Scientist: This site on a phage protein mixes exposed aromatic and methionine side chains with acidic ones. How can a binder cover the greasy surface without leaving buried charges unpaired?

The target is: MSKIARFSYKALATIYPVTHDDWTNADVYGAPYLINCAWERTDGTATDTNGNEVSNTITVFTELLHNMQPVQRPKNGWMIATGDTTNISDPLVAGANVITGIVEWDMSMFNDTPDYKIVTGG

The starting design, a 65-residue helical minibinder, is: SLLEILASIWLDLRAFMRDLSDRRQRVPGADSERLRREINEARELYDVMEKLFDDVLDEEEAEEQ

Folding the sequences together gives this model.
Amino acid sequence: MSKIARFSYKALATIYPVTHDDWTNADVYGAPYLINCAWERTDGTATDTNGNEVSNTITVFTELLHNMQPVQRPKNGWMIATGDTTNISDPLVAGANVITGIVEWDMSMFNDTPDYKIVTGG
Amino acid sequence: SLLEILASIWLDLRAFMRDLSDRRQRVPGADSERLRREINEARELYDVMEKLFDDVLDEEEAEEQ
């Protein structure tokens, strides 16, 4: 990771792994972890493609690193909060949103590691 | 600051680089020479920005000594 890339992806986000327990019909949350990223948030009320109101959507760009160390790739259905909320074990309390999409870009033509977009909402 | 301005421009360049990556994977190769040229130009600009950022960063650290 170049110095400018590290400086540009200086923000933090917290990812919460989620597993669904069919017996209890409830979600089980794993240990949260950090990523370095650049994120943006759309506050307020928006309308999705079905006419439903959606609020507090975030978009996160990252190389899936924290302090230059690789981190676990998240999955759809996991949750993500802006900032460092690792001291909060419940993502609902932390104000996390459900991850609804993850895009990966091959950046090998630029001699670089893959780039990712994590989206919420929808 | 100048470092923050450079980082903002770099993020825009990164978005363009992502678009080139998408185009490389999605476009049948009818004009592969043009795409190759654009990739090389983006790479050259990225290298210039990386060096400029490093020089500005080094200069600021030296002034803090």

Colleague: All the structures and effects we discuss come from a structural model, so they are plausible predictions that no measurement has confirmed. Each variant is compared with the working design, the best one so far.

Scientist: What does A7S, in the binder's first helix, do?

Colleague: It is predicted to be beneficial and enters the working design. Ala7 rests against the target's Phe7 and Ser8. Serine keeps the Phe7 contact and hydrogen-bonds to Ser8, probably satisfying a polar group with little added bulk, although binder Tyr46 loses its hydrogen bond to target Ser2.

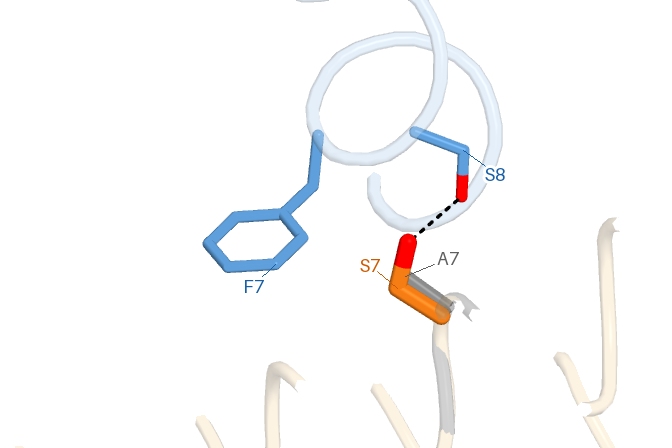
A7S beside target Phe7 and Ser8, with the old side chain gray, the new one orange and target residues blue. Here and below, any dashes link polar atoms that lie close in one sampled model; the description keeps to bonds found in a majority of the models.

Scientist: And L3D in the first helix, with Y46N and F53V in the second?

Colleague: That combination is predicted to be strongly deleterious. Asp3 puts a charge against target Phe7 where leucine sat, and Asn46, like the tyrosine, is marginal. Val53 keeps target Phe7 but loses Lys3 and Ile4, and binder Ser7 loses its contacts. Poorer hydrophobic cover is a likely cause.

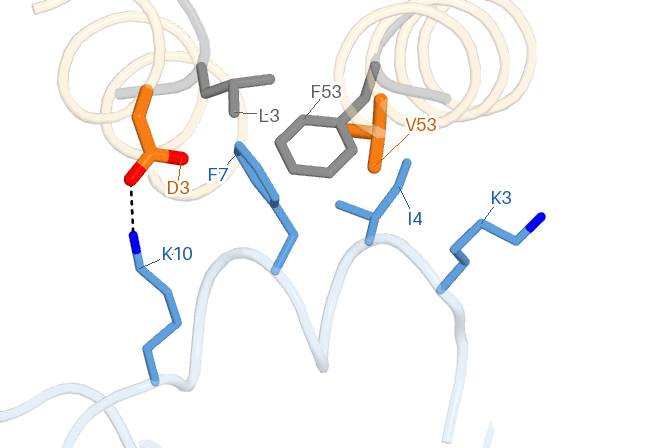
F53V and L3D with target Lys3, Ile4, Phe7 and Lys10.

Scientist: What about W10Y alone, in the first helix?

Colleague: It is predicted to be deleterious. Binder Trp10 spans the target's Ile4, Ala5, Ser8 and Tyr9, whereas tyrosine misses Tyr9. The broader indole seems to fit this surface better.

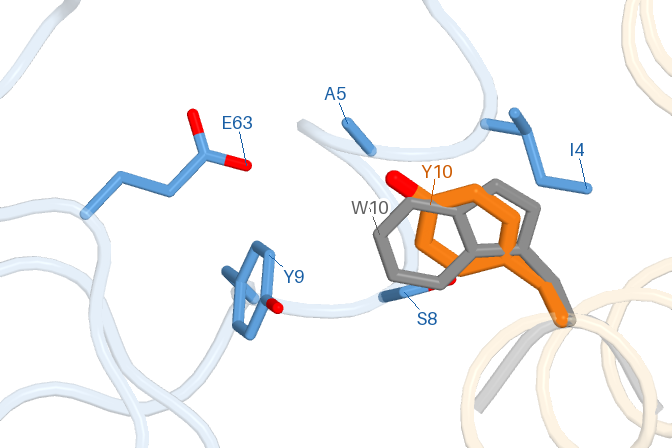
W10Y with target Ile4, Ala5, Ser8 and Tyr9.

Scientist: How does F53Y fare?

Colleague: This change is also predicted to be deleterious. Either ring meets target Lys3, Ile4 and Phe7, though binder Leu3 now loses Phe7. The added hydroxyl may be awkward to accommodate, but the contacts explain little.

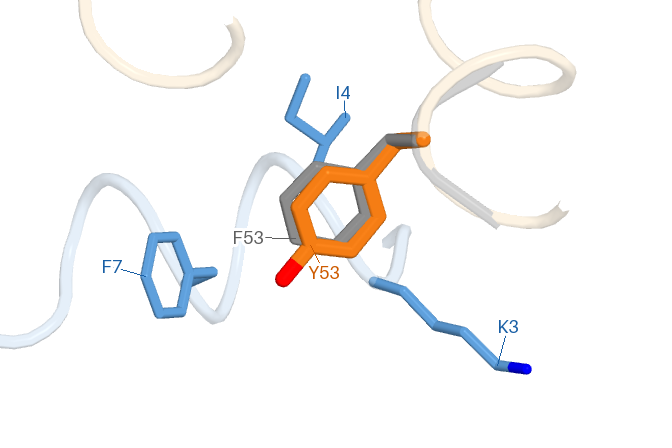
F53Y with target Lys3, Ile4 and Phe7.

Scientist: And S21A, further along the first helix?

Colleague: It is predicted to be neutral, and serine stays. Binder Ser21 touches target Trp105 and Met109 and hydrogen-bonds to the Asp106 backbone. Alanine retains only Trp105, suggesting that the bond brings little net gain.

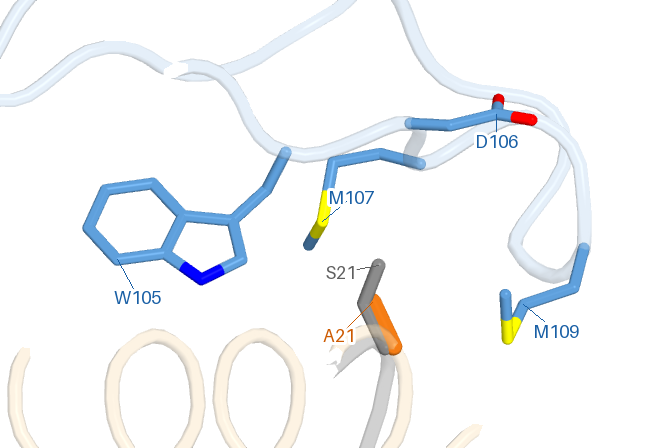
S21A with target Trp105, Asp106 and Met109.

Scientist: Suppose R18F in the first helix comes with D54E in the second.

Colleague: The pair is predicted to be strongly deleterious. Binder Arg18 lies against target Phe61 and Trp105, forming a salt bridge with Asp115. Phenylalanine also reaches target Val103, Tyr116 and Lys117, but covers Asp115 without balancing its charge, which may be costly. Binder Arg14 loses its bridge to target Asp112, while Glu54 makes fuller contact with target Lys3.

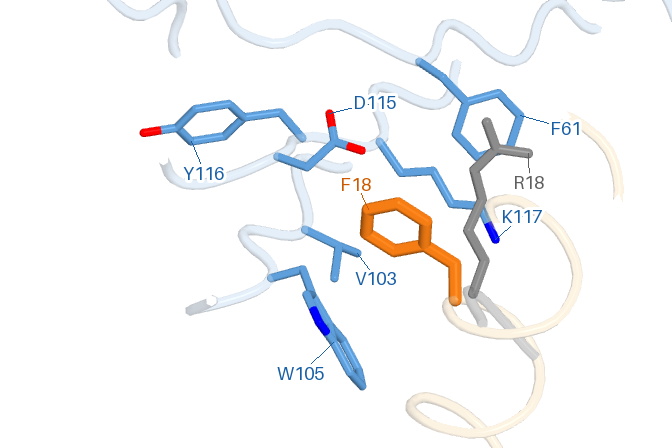
R18F with target Phe61, Trp105 and Asp115, the old binder laid onto the new pose.

Scientist: What happens with L3W and L6W, near the binder's amino terminus?

Colleague: Together they are predicted to be strongly deleterious. Trp3 keeps target Phe7 and adds Lys10, while Trp6 loses leucine's faint touch on target Ile4. Binder Glu4 and Ser7 both lose their contacts, so the bulky rings may disturb how this end of the helix sits.

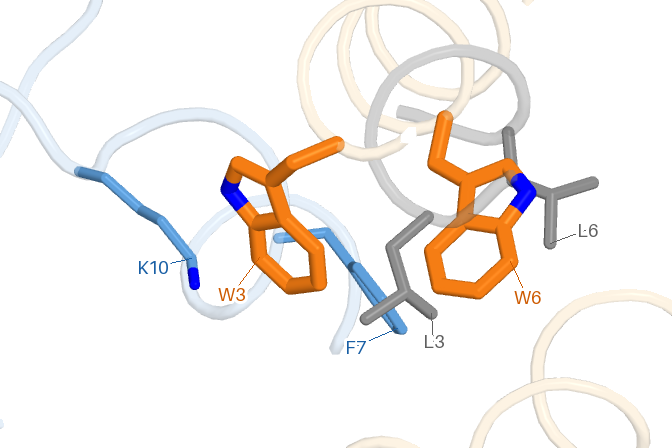
L3W and L6W with target Phe7 and Lys10.

Scientist: How about S21L with E50W, one on each helix?

Colleague: This variant is predicted to be strongly deleterious. Leu21 gains target Met107 and Phe110 but gives up the Asp106 bond, and binder Leu20 loses Phe110. Trp50 forfeits glutamate's hydrogen bond to target Ser2 and only grazes Ile4. Since alanine is tolerated at binder position 21, crowding there or the change at 50 seems likelier to matter than the missing serine hydroxyl.

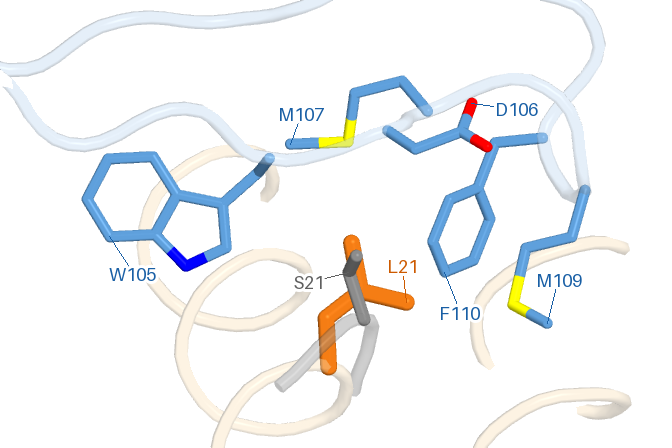
S21L with target Trp105, Asp106, Met107, Met109 and Phe110.

Scientist: And S8R, R14L and S21A, all in the first helix?

Colleague: The set is predicted to be strongly deleterious. Binder position 8 has no stable contact before or after, and Ala21 again keeps only target Trp105. Leu14 abandons arginine's salt bridges to target Glu63, Asp112 and Asp115, while binder Trp10 and Leu11 lose target Tyr9. The damage cannot be assigned to one change.

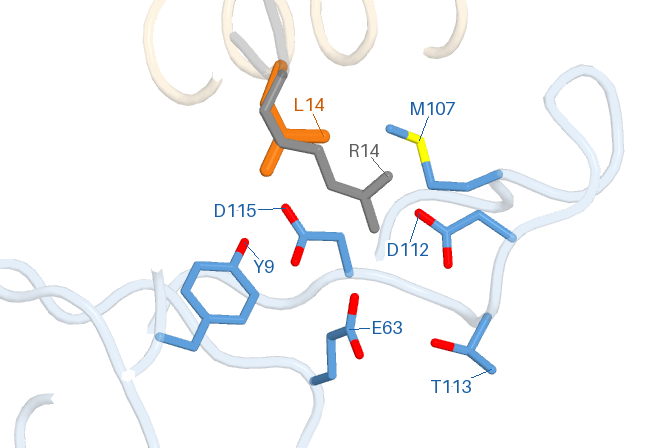
R14L with target Tyr9, Glu63, Asp112 and Asp115.

Scientist: What do L3I, L11I and F53I do together?

Colleague: They are predicted to be strongly deleterious. Ile3 still meets target Phe7, but Ile11, in the first helix, loses target Ser8 and Tyr9, and Ile53 loses target Lys3. Isoleucine is hydrophobic but branches close to the backbone, so shape and reach may be the problem.

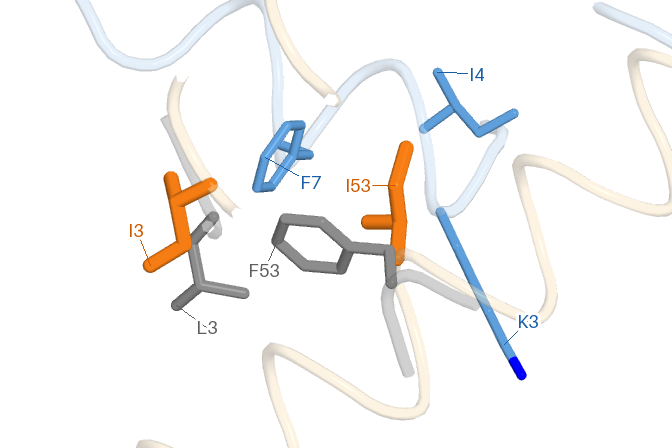
F53I and L3I with target Lys3, Ile4 and Phe7.

Scientist: What of the neighbouring changes L20M and S21H?

Colleague: Their joint effect is predicted to be strongly deleterious. Met20 keeps leucine's contact with target Phe110. His21 touches target Trp105, Asp106 and Met109 without the backbone bond, and binder Glu50 comes close to the similarly charged target Asp112. Crowding and repulsion could both contribute.

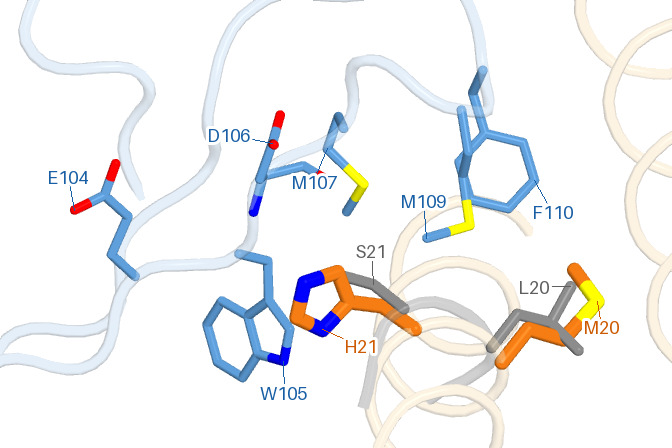
S21H and L20M with target Trp105, Asp106, Met109 and Phe110.

Scientist: And W10Y with R14L and Y46S?

Colleague: That variant is predicted to be strongly deleterious. Tyr10 holds only target Ile4 and Ala5, Leu14 cannot form salt bridges, and Ser46 loses even tyrosine's faint contacts. W10Y is unfavorable alone, so it plausibly accounts for some of this.

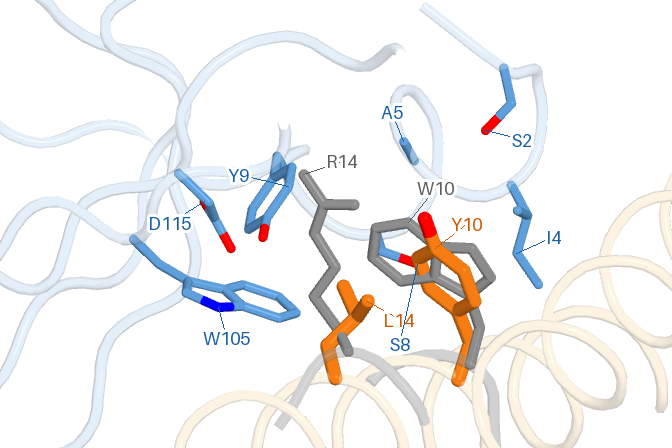
W10Y and R14L with target Ile4, Ala5, Tyr9 and Trp105.

Scientist: How does L11M with Y46K fare?

Colleague: The pair is predicted to be beneficial, and both join A7S in the working design. Met11 preserves leucine's contacts with target Ser8 and Tyr9. Where Tyr46 only skimmed the target, Lys46 hydrogen-bonds to its Phe110 backbone and lies against Asp112. An amine should suit that acidic loop, though neither change is seen alone.

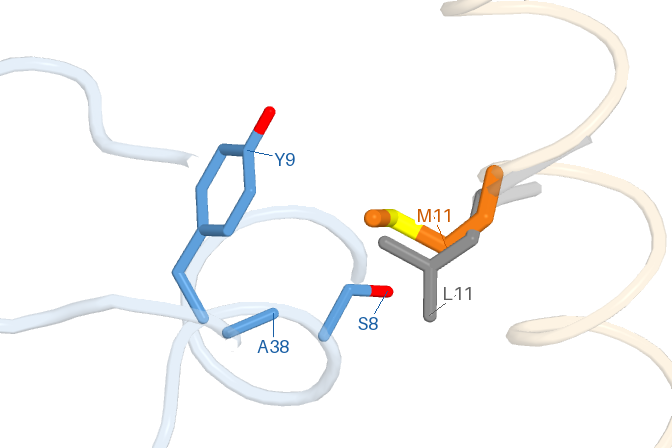
L11M with target Ser8, Tyr9 and Ala38.

Scientist: What about E50D?

Colleague: Shortening that side chain is predicted to be neutral, so glutamate stays. Aspartate keeps the hydrogen bond to target Ser2 with less packing. Binder Lys46 loses its backbone bond while binder Arg14 gains target Met107, perhaps an even trade.

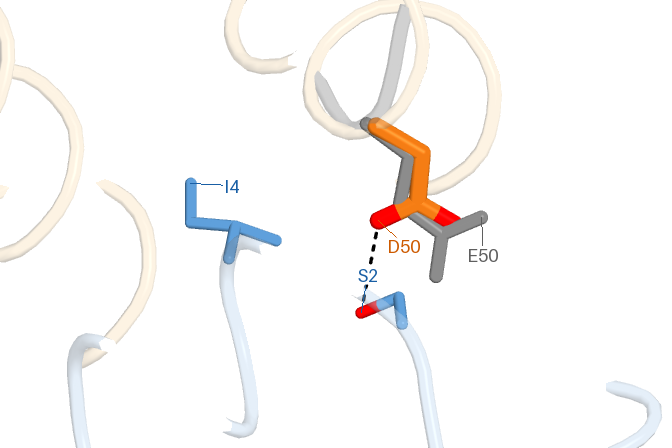
E50D with target Ser2 and Ile4.

Scientist: And D54E by itself?

Colleague: It is predicted to be neutral and is not kept. Glutamate rests against target Lys3, which aspartate only brushes, to no evident advantage. This points to R18F as the likelier liability in their earlier pairing.

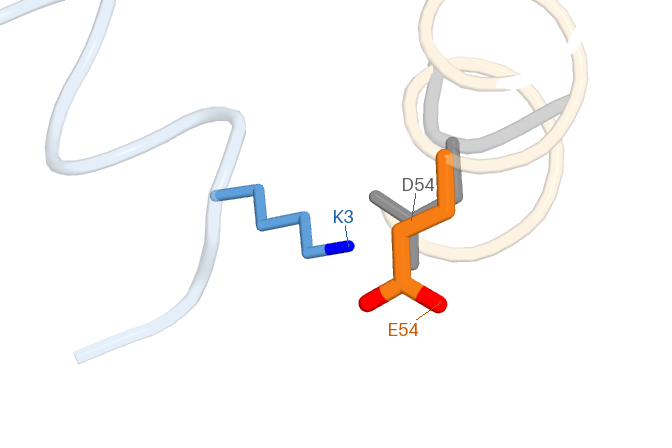
D54E with target Lys3.

Scientist: What happens with R14L and R24Y in the first helix, plus P28D in the loop?

Colleague: The trio is predicted to be beneficial and is carried forward. Leu14 trades arginine's salt bridges for packing against target Tyr9. Tyr24 touches target Met109 as arginine did, and binder position 28 makes no lasting contact either way. Binder Lys46 now forms a salt bridge with target Asp112. It may compensate for the arginine, since both earlier R14L variants lack this lysine, but their other changes differ too.

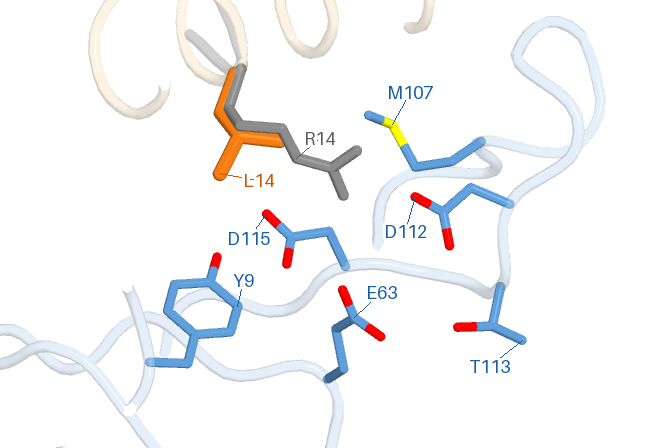
R14L with target Tyr9, Glu63, Met107, Asp112 and Asp115.

Scientist: Which design is best overall?

Colleague: The one carrying A7S, L11M, R14L, R24Y, P28D and Y46K. Relative to the start, these changes together are predicted to be strongly beneficial, and the interface is modelled with confidence.

Its sequence is: SLLEILSSIWMDLLAFMRDLSDRYQRVDGADSERLRREINEARELKDVMEKLFDDVLDEEEAEEQ

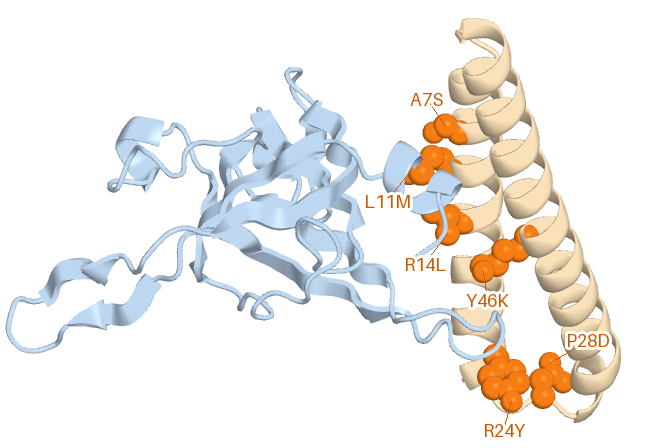
The final complex, with the target pale blue, the binder pale orange and side chains that differ from the start as orange spheres.

Scientist: So what does this target want from a binder?

Colleague: Around the target's Ile4, Phe7 and Tyr9, the predictions favor well-fitted hydrophobic cover: binder Trp10 and Phe53, supported by Leu3 and methionine or leucine at 11. A small hydroxyl at binder position 7 suits target Ser8. Binder Met17, Leu20 and Ile39 cover the target loop bearing Met109 and Phe110, although no variant isolates their value.

For the target's acids, the predictions favor positive partners, with binder Arg18 at Asp115 and Lys46 at Asp112. In that setting, binder position 14 can be leucine. Either acidic side chain at binder position 50 can hydrogen-bond to target Ser2, and binder position 21 appears best kept small.

They disfavor tyrosine at binder positions 10 and 53. Less certainly, because the changes come in groups, they argue against an aromatic at 18, short branched residues at 11 or 53, and tryptophan at 3, 6 or 50.